The binder, a nanobody (a single antibody domain), covers a patch of the target where neighboring strands meet the loops beside them and the start of a helix. The patch is mixed in character: acidic and basic side chains sit close together, with a tyrosine, a threonine and a proline among them. The target is an Activator of Hsp90 ATPase homologue 1/2-like C-terminal domain-containing protein from Actinoplanes.

Target sequence: MGFPDRIERTLELTHSPERVWQALTTADGLGTWFGNSAEVDLRVGGQAVLTWTSGDKATLTIERLEEPLVFGYTWSLNGLPPEDPRRTYVEFTLTPSAAGTTLTMVESGFAQLPDDQHKTAFGGNTSGWTSELGELVEYLDGNS

Starting binder sequence: EVQLVESGGGLVQAGGSLRLSCVASGITLDNYMNAWYRQPPGNERDWVATIFPRSTIYADSVKGRFTVSRDNAKNTLYLQMNSLEPEDTATYYCWDSEEDIWGQGTLVTVSS

Both chains are numbered sequentially from their first residue, so the binder's numbers do not follow an antibody scheme. In the starting model, the binder's second loop (CDR2) lay over target residues Glu63, Arg87 and Tyr89, its first loop (CDR1) met Tyr89, Glu91 and Gly109, and its third loop (CDR3) reached Arg6, Asp5 and Ala111. Structures and binding verdicts alike were computed; nothing here was measured. Each candidate was compared with the parent, the best design so far.

## Candidate 1: S55I

Ser55 sits in CDR2 of the binder. In the parent it made two hydrogen bonds to the target's Glu63, one from its backbone and one from its side chain. The mutation put a bulkier, purely hydrocarbon side chain there.

The candidate was predicted to bind worse, and the parent was kept. Ile55 had no lasting contact with the target, and binder Phe52 also lost its packing on Glu63. New packing by Tyr37 on Gln112 and by Trp102 on Ala111 did not make up for this. Isoleucine's side chain cannot hydrogen-bond, which probably left the acidic Glu63 poorly served.

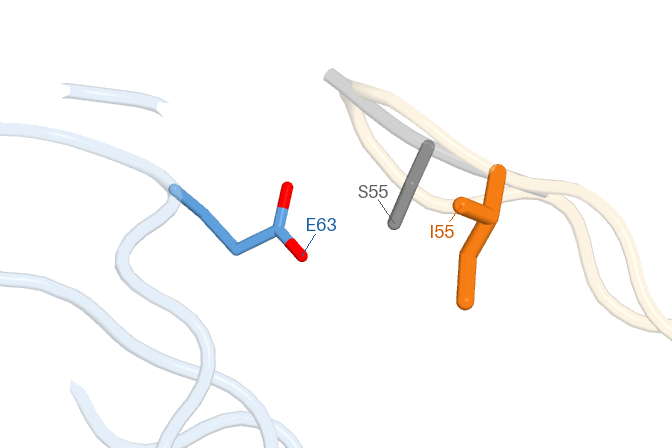
Close-up of S55I, with the old side chain in gray, the new one in orange and target residue Glu63 in blue. Only one of the repeated predictions is pictured each time, with dashes for its possible hydrogen bonds; the text goes by what most predictions agree on, which may be fewer bonds.

## Candidate 2: F52T

Phe52, also in CDR2, lay across four target residues in the parent: Glu63, Thr74, Arg87 and Tyr89. The mutation replaced its aromatic ring with a small, polar side chain.

This was expected to reduce affinity by a wide margin, so the parent stayed. The model no longer placed the binder on the target with any confidence, so there were no new contacts to read. The likely reason is size: threonine is too small to cover what the phenylalanine ring covered.

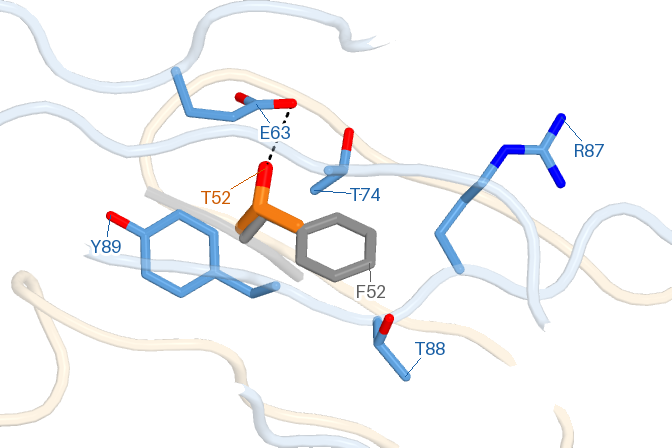
Close-up of F52T, with target residues Glu63, Thr74, Arg87, Thr88 and Tyr89 drawn.

## Candidate 3: F52Q

The same parent residue, Phe52, with the same four target neighbors, was now exchanged for glutamine. This side chain is longer than threonine's, but it is polar and has no ring.

The candidate came out far behind in the prediction, and the parent was unchanged. Again no dependable arrangement of the two proteins emerged. Extra length did not rescue the position, which suggests that a nonpolar, aromatic surface matters here.

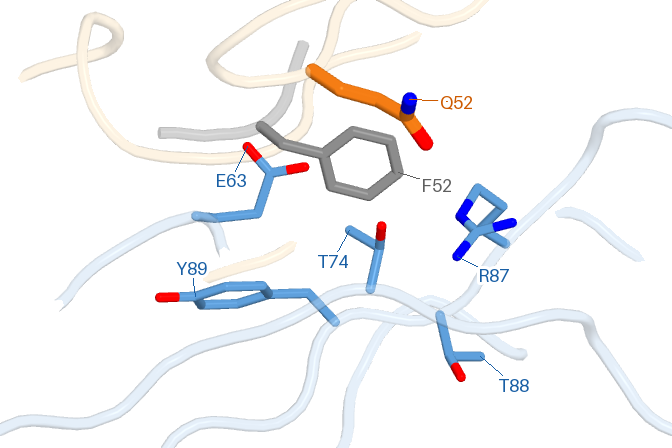
Close-up of F52Q, with target residues Glu63, Thr74, Arg87, Thr88 and Tyr89 drawn.

## Candidate 4: S55G

Ser55 still held target Glu63 through both its backbone and its side chain. Glycine keeps the backbone but has no side chain to offer.

The mutation was expected to hurt badly, and the parent was retained. The predicted complex became too uncertain to interpret. Losing the hydroxyl that bonded to Glu63 is a plausible cause, and glycine's added flexibility may have contributed.

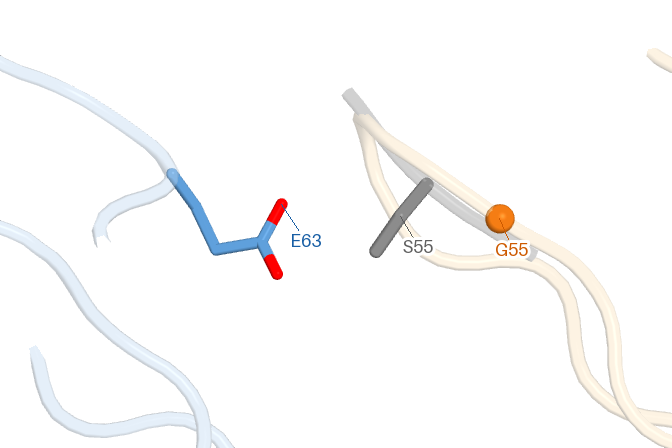
Close-up of S55G, with target residue Glu63 drawn.

## Candidate 5: N31H

Asn31 is in CDR1, at the margin of the interface. In the parent it made only slight contact with target residues Arg64 and Glu91. Histidine is larger and carries an aromatic ring.

The prediction put this candidate about level with the parent, which therefore stayed in place. His31 made the same slight contacts with Arg64 and Glu91, while binder Tyr37 gained packing on Gln112. A side chain that touches so little probably has little influence when exchanged for another polar one.

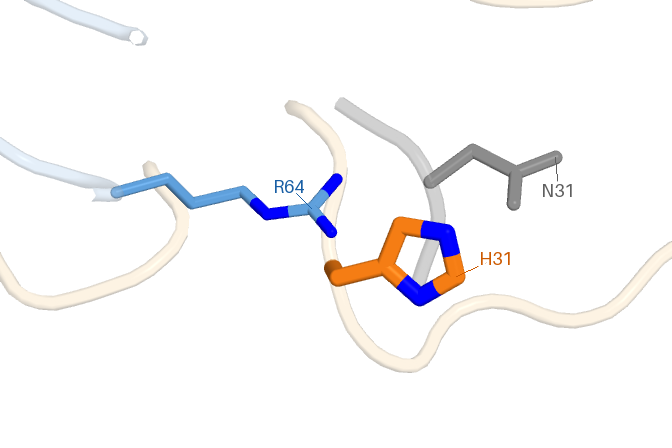
Close-up of N31H, with target residue Arg64 drawn.

## Candidate 6: Y32F

Tyr32, next along CDR1, packed on target residues Tyr89 and Glu91. Changing it to phenylalanine removes one hydroxyl group and leaves the ring.

This candidate was predicted to bind better, and it became the new parent. Phe32 kept both contacts and added packing on Val106, while binder Trp102 gained packing on Met1. A ring without its polar hydroxyl probably sits more comfortably against a nonpolar residue such as Val106.

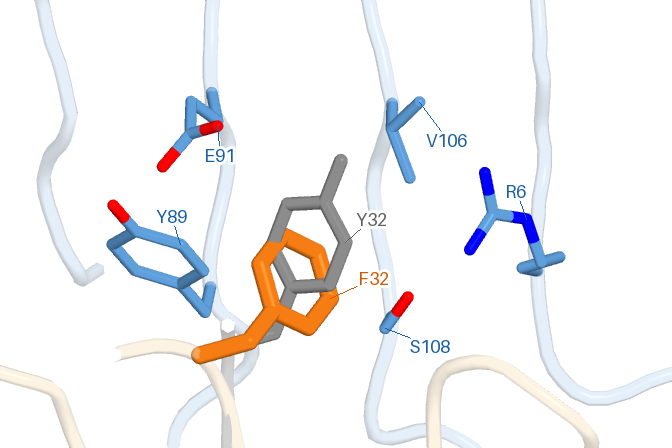
Close-up of Y32F, with target residues Arg6, Tyr89, Glu91, Val106 and Ser108 drawn.

## Candidate 7: F32V

The parent now carried Phe32, which packed on target residues Tyr89, Glu91 and Val106. The mutation exchanged the ring for a much smaller side chain that is still nonpolar.

The candidate came out ahead in the prediction, so Val32 was carried forward. Yet Val32 itself had no lasting contact with the target, and Trp102 lost its packing on Met1. The one gain was nearby, where binder Asn31 now packed on Arg64. The smaller side chain may have let its neighbor settle, but the contacts explain the improvement only in part.

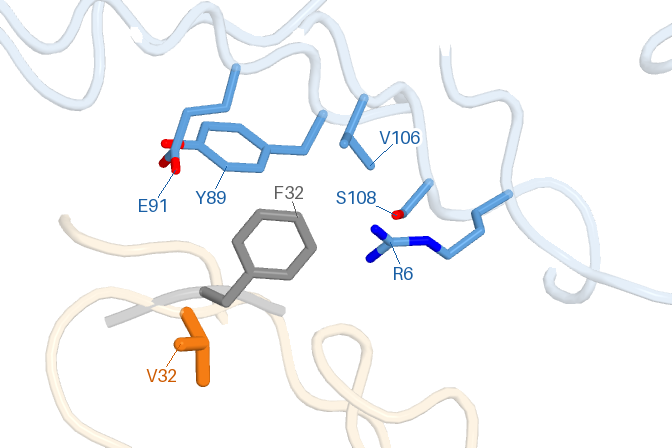
Close-up of F32V, with target residues Arg6, Tyr89, Glu91, Val106 and Ser108 drawn.

## Candidate 8: E98Y

Glu98 belongs to CDR3. In the parent it lay near the target's Glu91, and two negative charges in proximity tend to repel. Tyrosine removes that charge and supplies a ring.

Even so, the mutation was expected to reduce affinity greatly, and the parent stood. Tyr98 packed on Arg6 and hydrogen-bonded to it through its backbone. Trp95 packed on Gly109 and Ala111, and Ser97 hydrogen-bonded to Ser108. Against that, Met33 lost Ser108, Tyr37 lost Ala111 and Trp47 lost Gln112. This exchange of contacts does not clearly account for so large a drop.

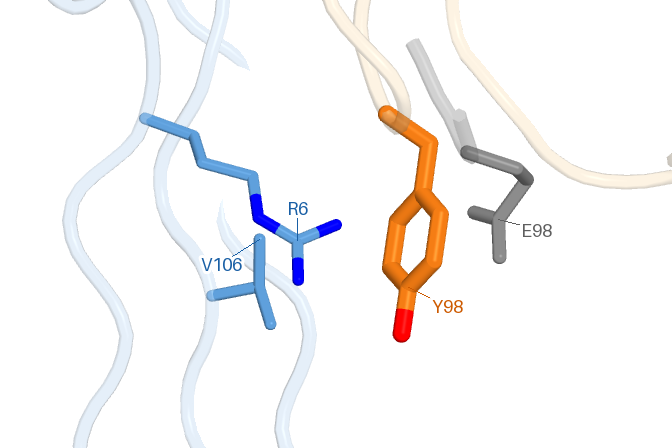
Close-up of E98Y, with target residues Arg6 and Val106 drawn.

## Candidate 9: N31T

In the current parent, Asn31 packed on the target's Arg64, a firmer contact than it had in the starting design. Threonine is also polar, but shorter.

The candidate was predicted to bind far worse, and the parent remained. Thr31 made no steady contact with the target, although binder Met33 gained packing on Gln112. The shorter side chain probably could not reach Arg64, but losing one contact seems a thin explanation for such a large effect.

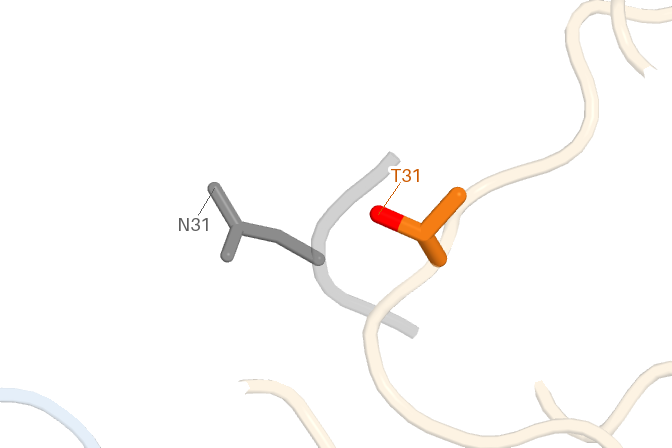
Close-up of N31T, with the old binder laid onto the new pose and no target residue close enough to be drawn.

## Candidate 10: M33L

Met33, at the end of the same CDR1 stretch, packed on target residues Tyr89, Ser108 and Gly109. Leucine is similarly nonpolar, but shorter and branched.

The mutation was expected to hurt, and the parent was kept. Leu33 held on to Gly109 alone. Elsewhere, Tyr37 lost Ala111 and Phe52 lost Glu63, while Thr50 gained packing on Gln112 and Trp95 on Ala111. Methionine's longer side chain probably spans this ground better.

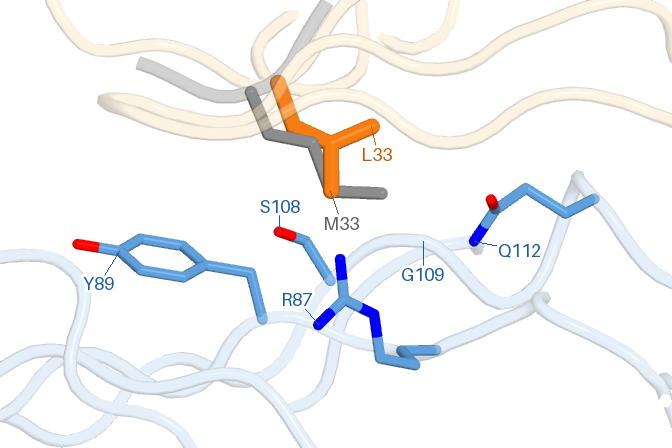
Close-up of M33L, with target residues Arg87, Tyr89, Ser108, Gly109 and Gln112 drawn.

## Candidate 11: F52Y

Phe52 still packed on target residues Glu63, Thr74, Arg87 and Tyr89. Tyrosine keeps the ring and adds a hydroxyl, which makes this a gentle change on paper.

The candidate came out far behind in the prediction, leaving the parent in place. Tyr52 kept Thr74, Arg87 and Tyr89, and its side chain gained a hydrogen bond to the backbone of Arg87, but packing on Glu63 was gone. Met33 exchanged Ser108 for Gln112, and Trp95 gained Ala111. The added polar group may be poorly accommodated, though the contacts alone do not show why the penalty was so large.

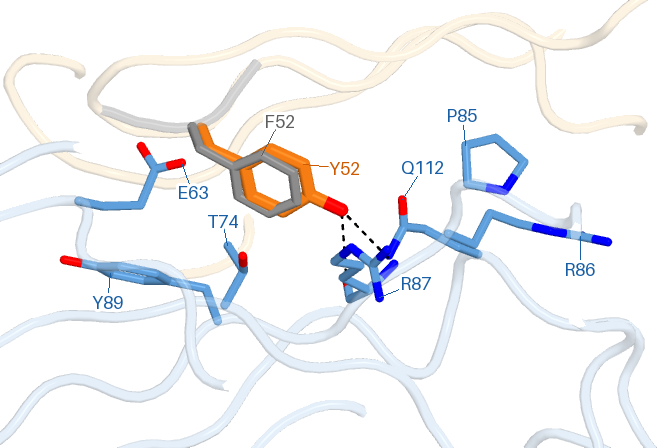
Close-up of F52Y, with target residues Glu63, Thr74, Pro85, Arg86, Arg87, Tyr89 and Gln112 drawn.

## Candidate 12: P53Y

Pro53, the next CDR2 residue, packed on target residues Glu63, Arg64 and Tyr89. The mutation replaced its compact, rigid ring with a large aromatic side chain.

Affinity was expected to fall sharply, and the parent held its place. The modelled complex lost its definition, so the fate of Tyr53 cannot be described. Tyrosine's bulk is a likely problem where proline had fitted closely.

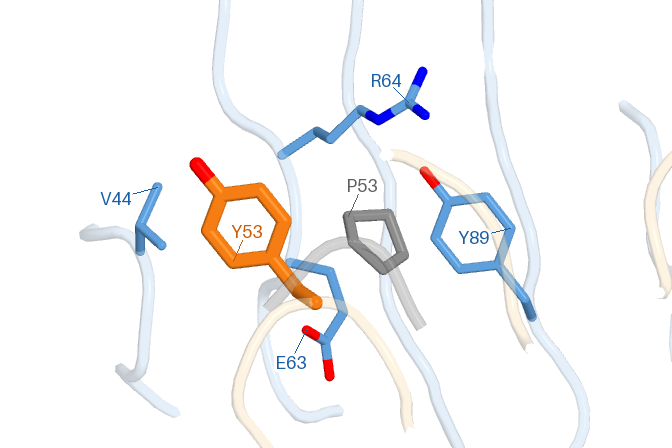
Close-up of P53Y, with target residues Val44, Glu63, Arg64 and Tyr89 drawn.

## Candidate 13: P53M

Pro53, with the same three target neighbors, was next changed to methionine, which is nonpolar and slimmer than tyrosine but very flexible.

This too was predicted to bind far worse, and the parent did not change. No trustworthy placement of the binder resulted. Proline stiffens the chain and methionine does not, so lost rigidity in the loop is a reasonable suspicion.

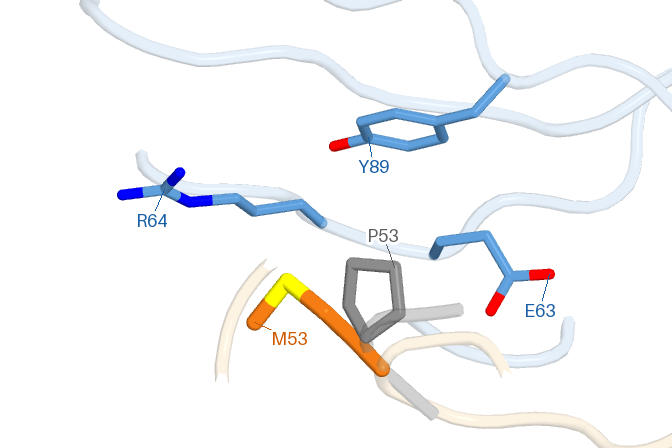
Close-up of P53M, with target residues Glu63, Arg64 and Tyr89 drawn.

## Candidate 14: S55K

Ser55 continued to hydrogen-bond to target Glu63 from both backbone and side chain. Lysine brings a positive charge toward that negative residue, which might look like an attractive trade.

The mutation was expected to hurt severely, and the parent was retained. The prediction offered no reliable pose, so no salt bridge can be claimed. The long lysine side chain probably does not fit where small serine did, and opposite charge was evidently not enough in the model.

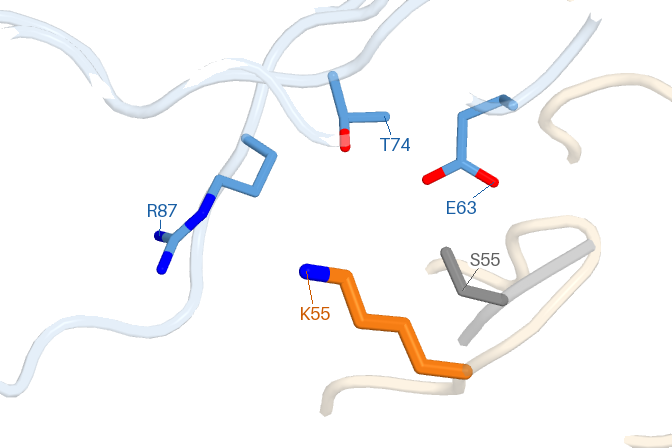
Close-up of S55K, with target residues Glu63, Thr74 and Arg87 drawn.

## Candidate 15: F52W

Phe52, packed on target residues Glu63, Thr74, Arg87 and Tyr89, was exchanged for tryptophan. That keeps an aromatic, mostly nonpolar side chain but makes it larger.

The candidate fell far behind in the prediction, and the parent stayed. The model could not decide how the partners should meet. Tryptophan's extra size is the likeliest obstacle.

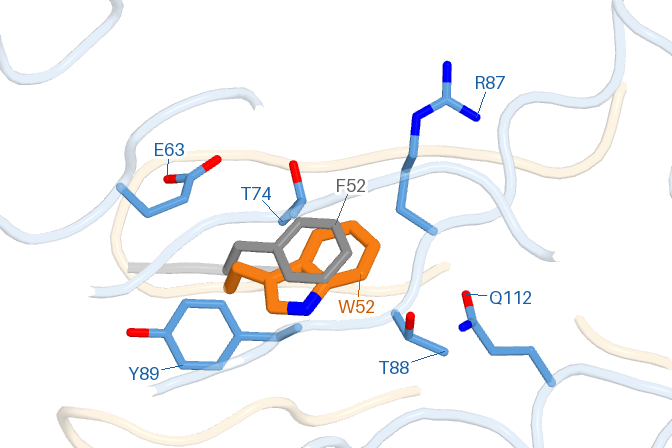
Close-up of F52W, with target residues Glu63, Thr74, Arg87, Thr88, Tyr89 and Gln112 drawn.

## Candidate 16: I57L

Ile57, at the far end of CDR2, packed on target residues Pro85 and Arg86. Leucine has the same size and the same nonpolar character, but branches at a different point.

The mutation was expected to reduce affinity strongly, so the parent was unchanged. Leu57 packed on Arg87 instead. Met33 lost Ser108, Tyr37 lost Gln112 and Phe52 lost Arg87. With size and polarity matched, the difference in shape is the probable cause.

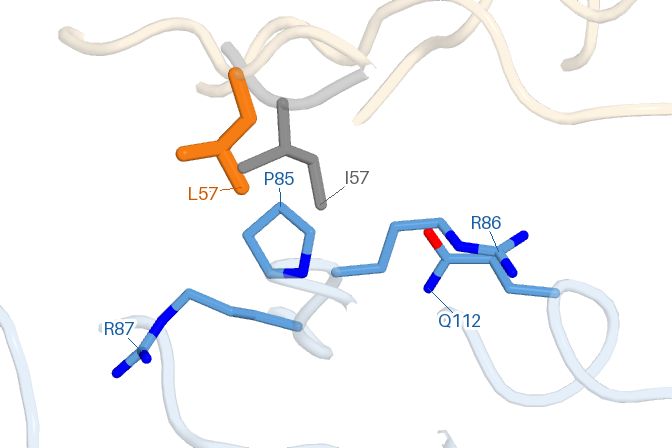
Close-up of I57L, with target residues Pro85, Arg86, Arg87 and Gln112 drawn.

## Candidate 17: P53L

Pro53 still packed on target residues Glu63, Arg64 and Tyr89. Leucine is nonpolar and moderate in size, but lacks the ring that ties proline to its own backbone.

The candidate was predicted to bind far worse, and the parent remained. Once more the complex could not be placed with confidence. The result fits a need for proline's rigidity, though with no clear pose this stays an inference.

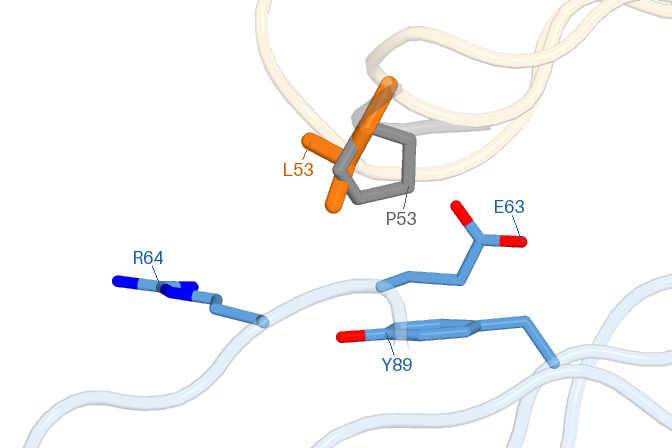
Close-up of P53L, with target residues Glu63, Arg64 and Tyr89 drawn.

## What this target wants from a binder

The best design was the parent set by F32V. It differs from the start only at position 32, where tyrosine became valine by way of phenylalanine, and it was predicted to bind far better than the start.

Final binder sequence: EVQLVESGGGLVQAGGSLRLSCVASGITLDNVMNAWYRQPPGNERDWVATIFPRSTIYADSVKGRFTVSRDNAKNTLYLQMNSLEPEDTATYYCWDSEEDIWGQGTLVTVSS

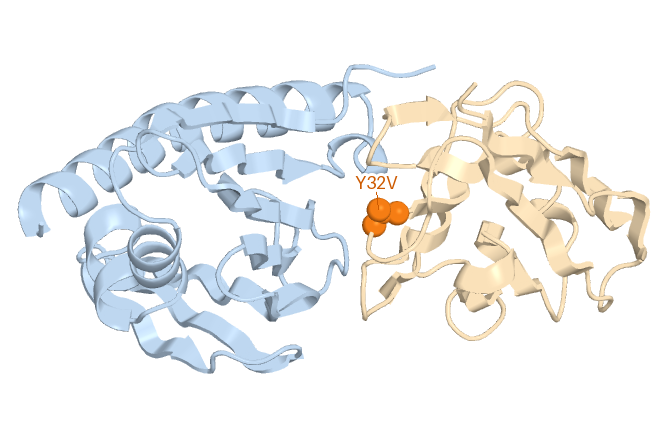
The whole final complex, with the target in pale blue, the binder in pale orange and the side chains that differ from the start as orange spheres.

The predictions favor leaving CDR2 as it is. Position 52 wants phenylalanine: small or polar replacements, an added hydroxyl and a larger ring all fared far worse. Position 53 wants proline, and position 55 wants serine, whose small hydroxyl side chain serves Glu63; neither lysine's charge nor isoleucine's bulk replaced it. Position 57 favors isoleucine against Pro85 and Arg86, even over leucine.

In CDR1, position 32 favors a nonpolar side chain, and a small one did best without touching the target steadily. Position 33 favors methionine over leucine. At position 31, asparagine is the safe choice beside Arg64. Histidine matched it in the starting design, but was not tried once Val32 was in place.

In CDR3, the predictions favor keeping Glu98 despite its nearness to Glu91, for reasons the contacts leave open. Tyr37, Trp47, Thr50, Arg54, Trp95 and Asp100 also meet the target in the final model, but none was varied, so their importance remains untested.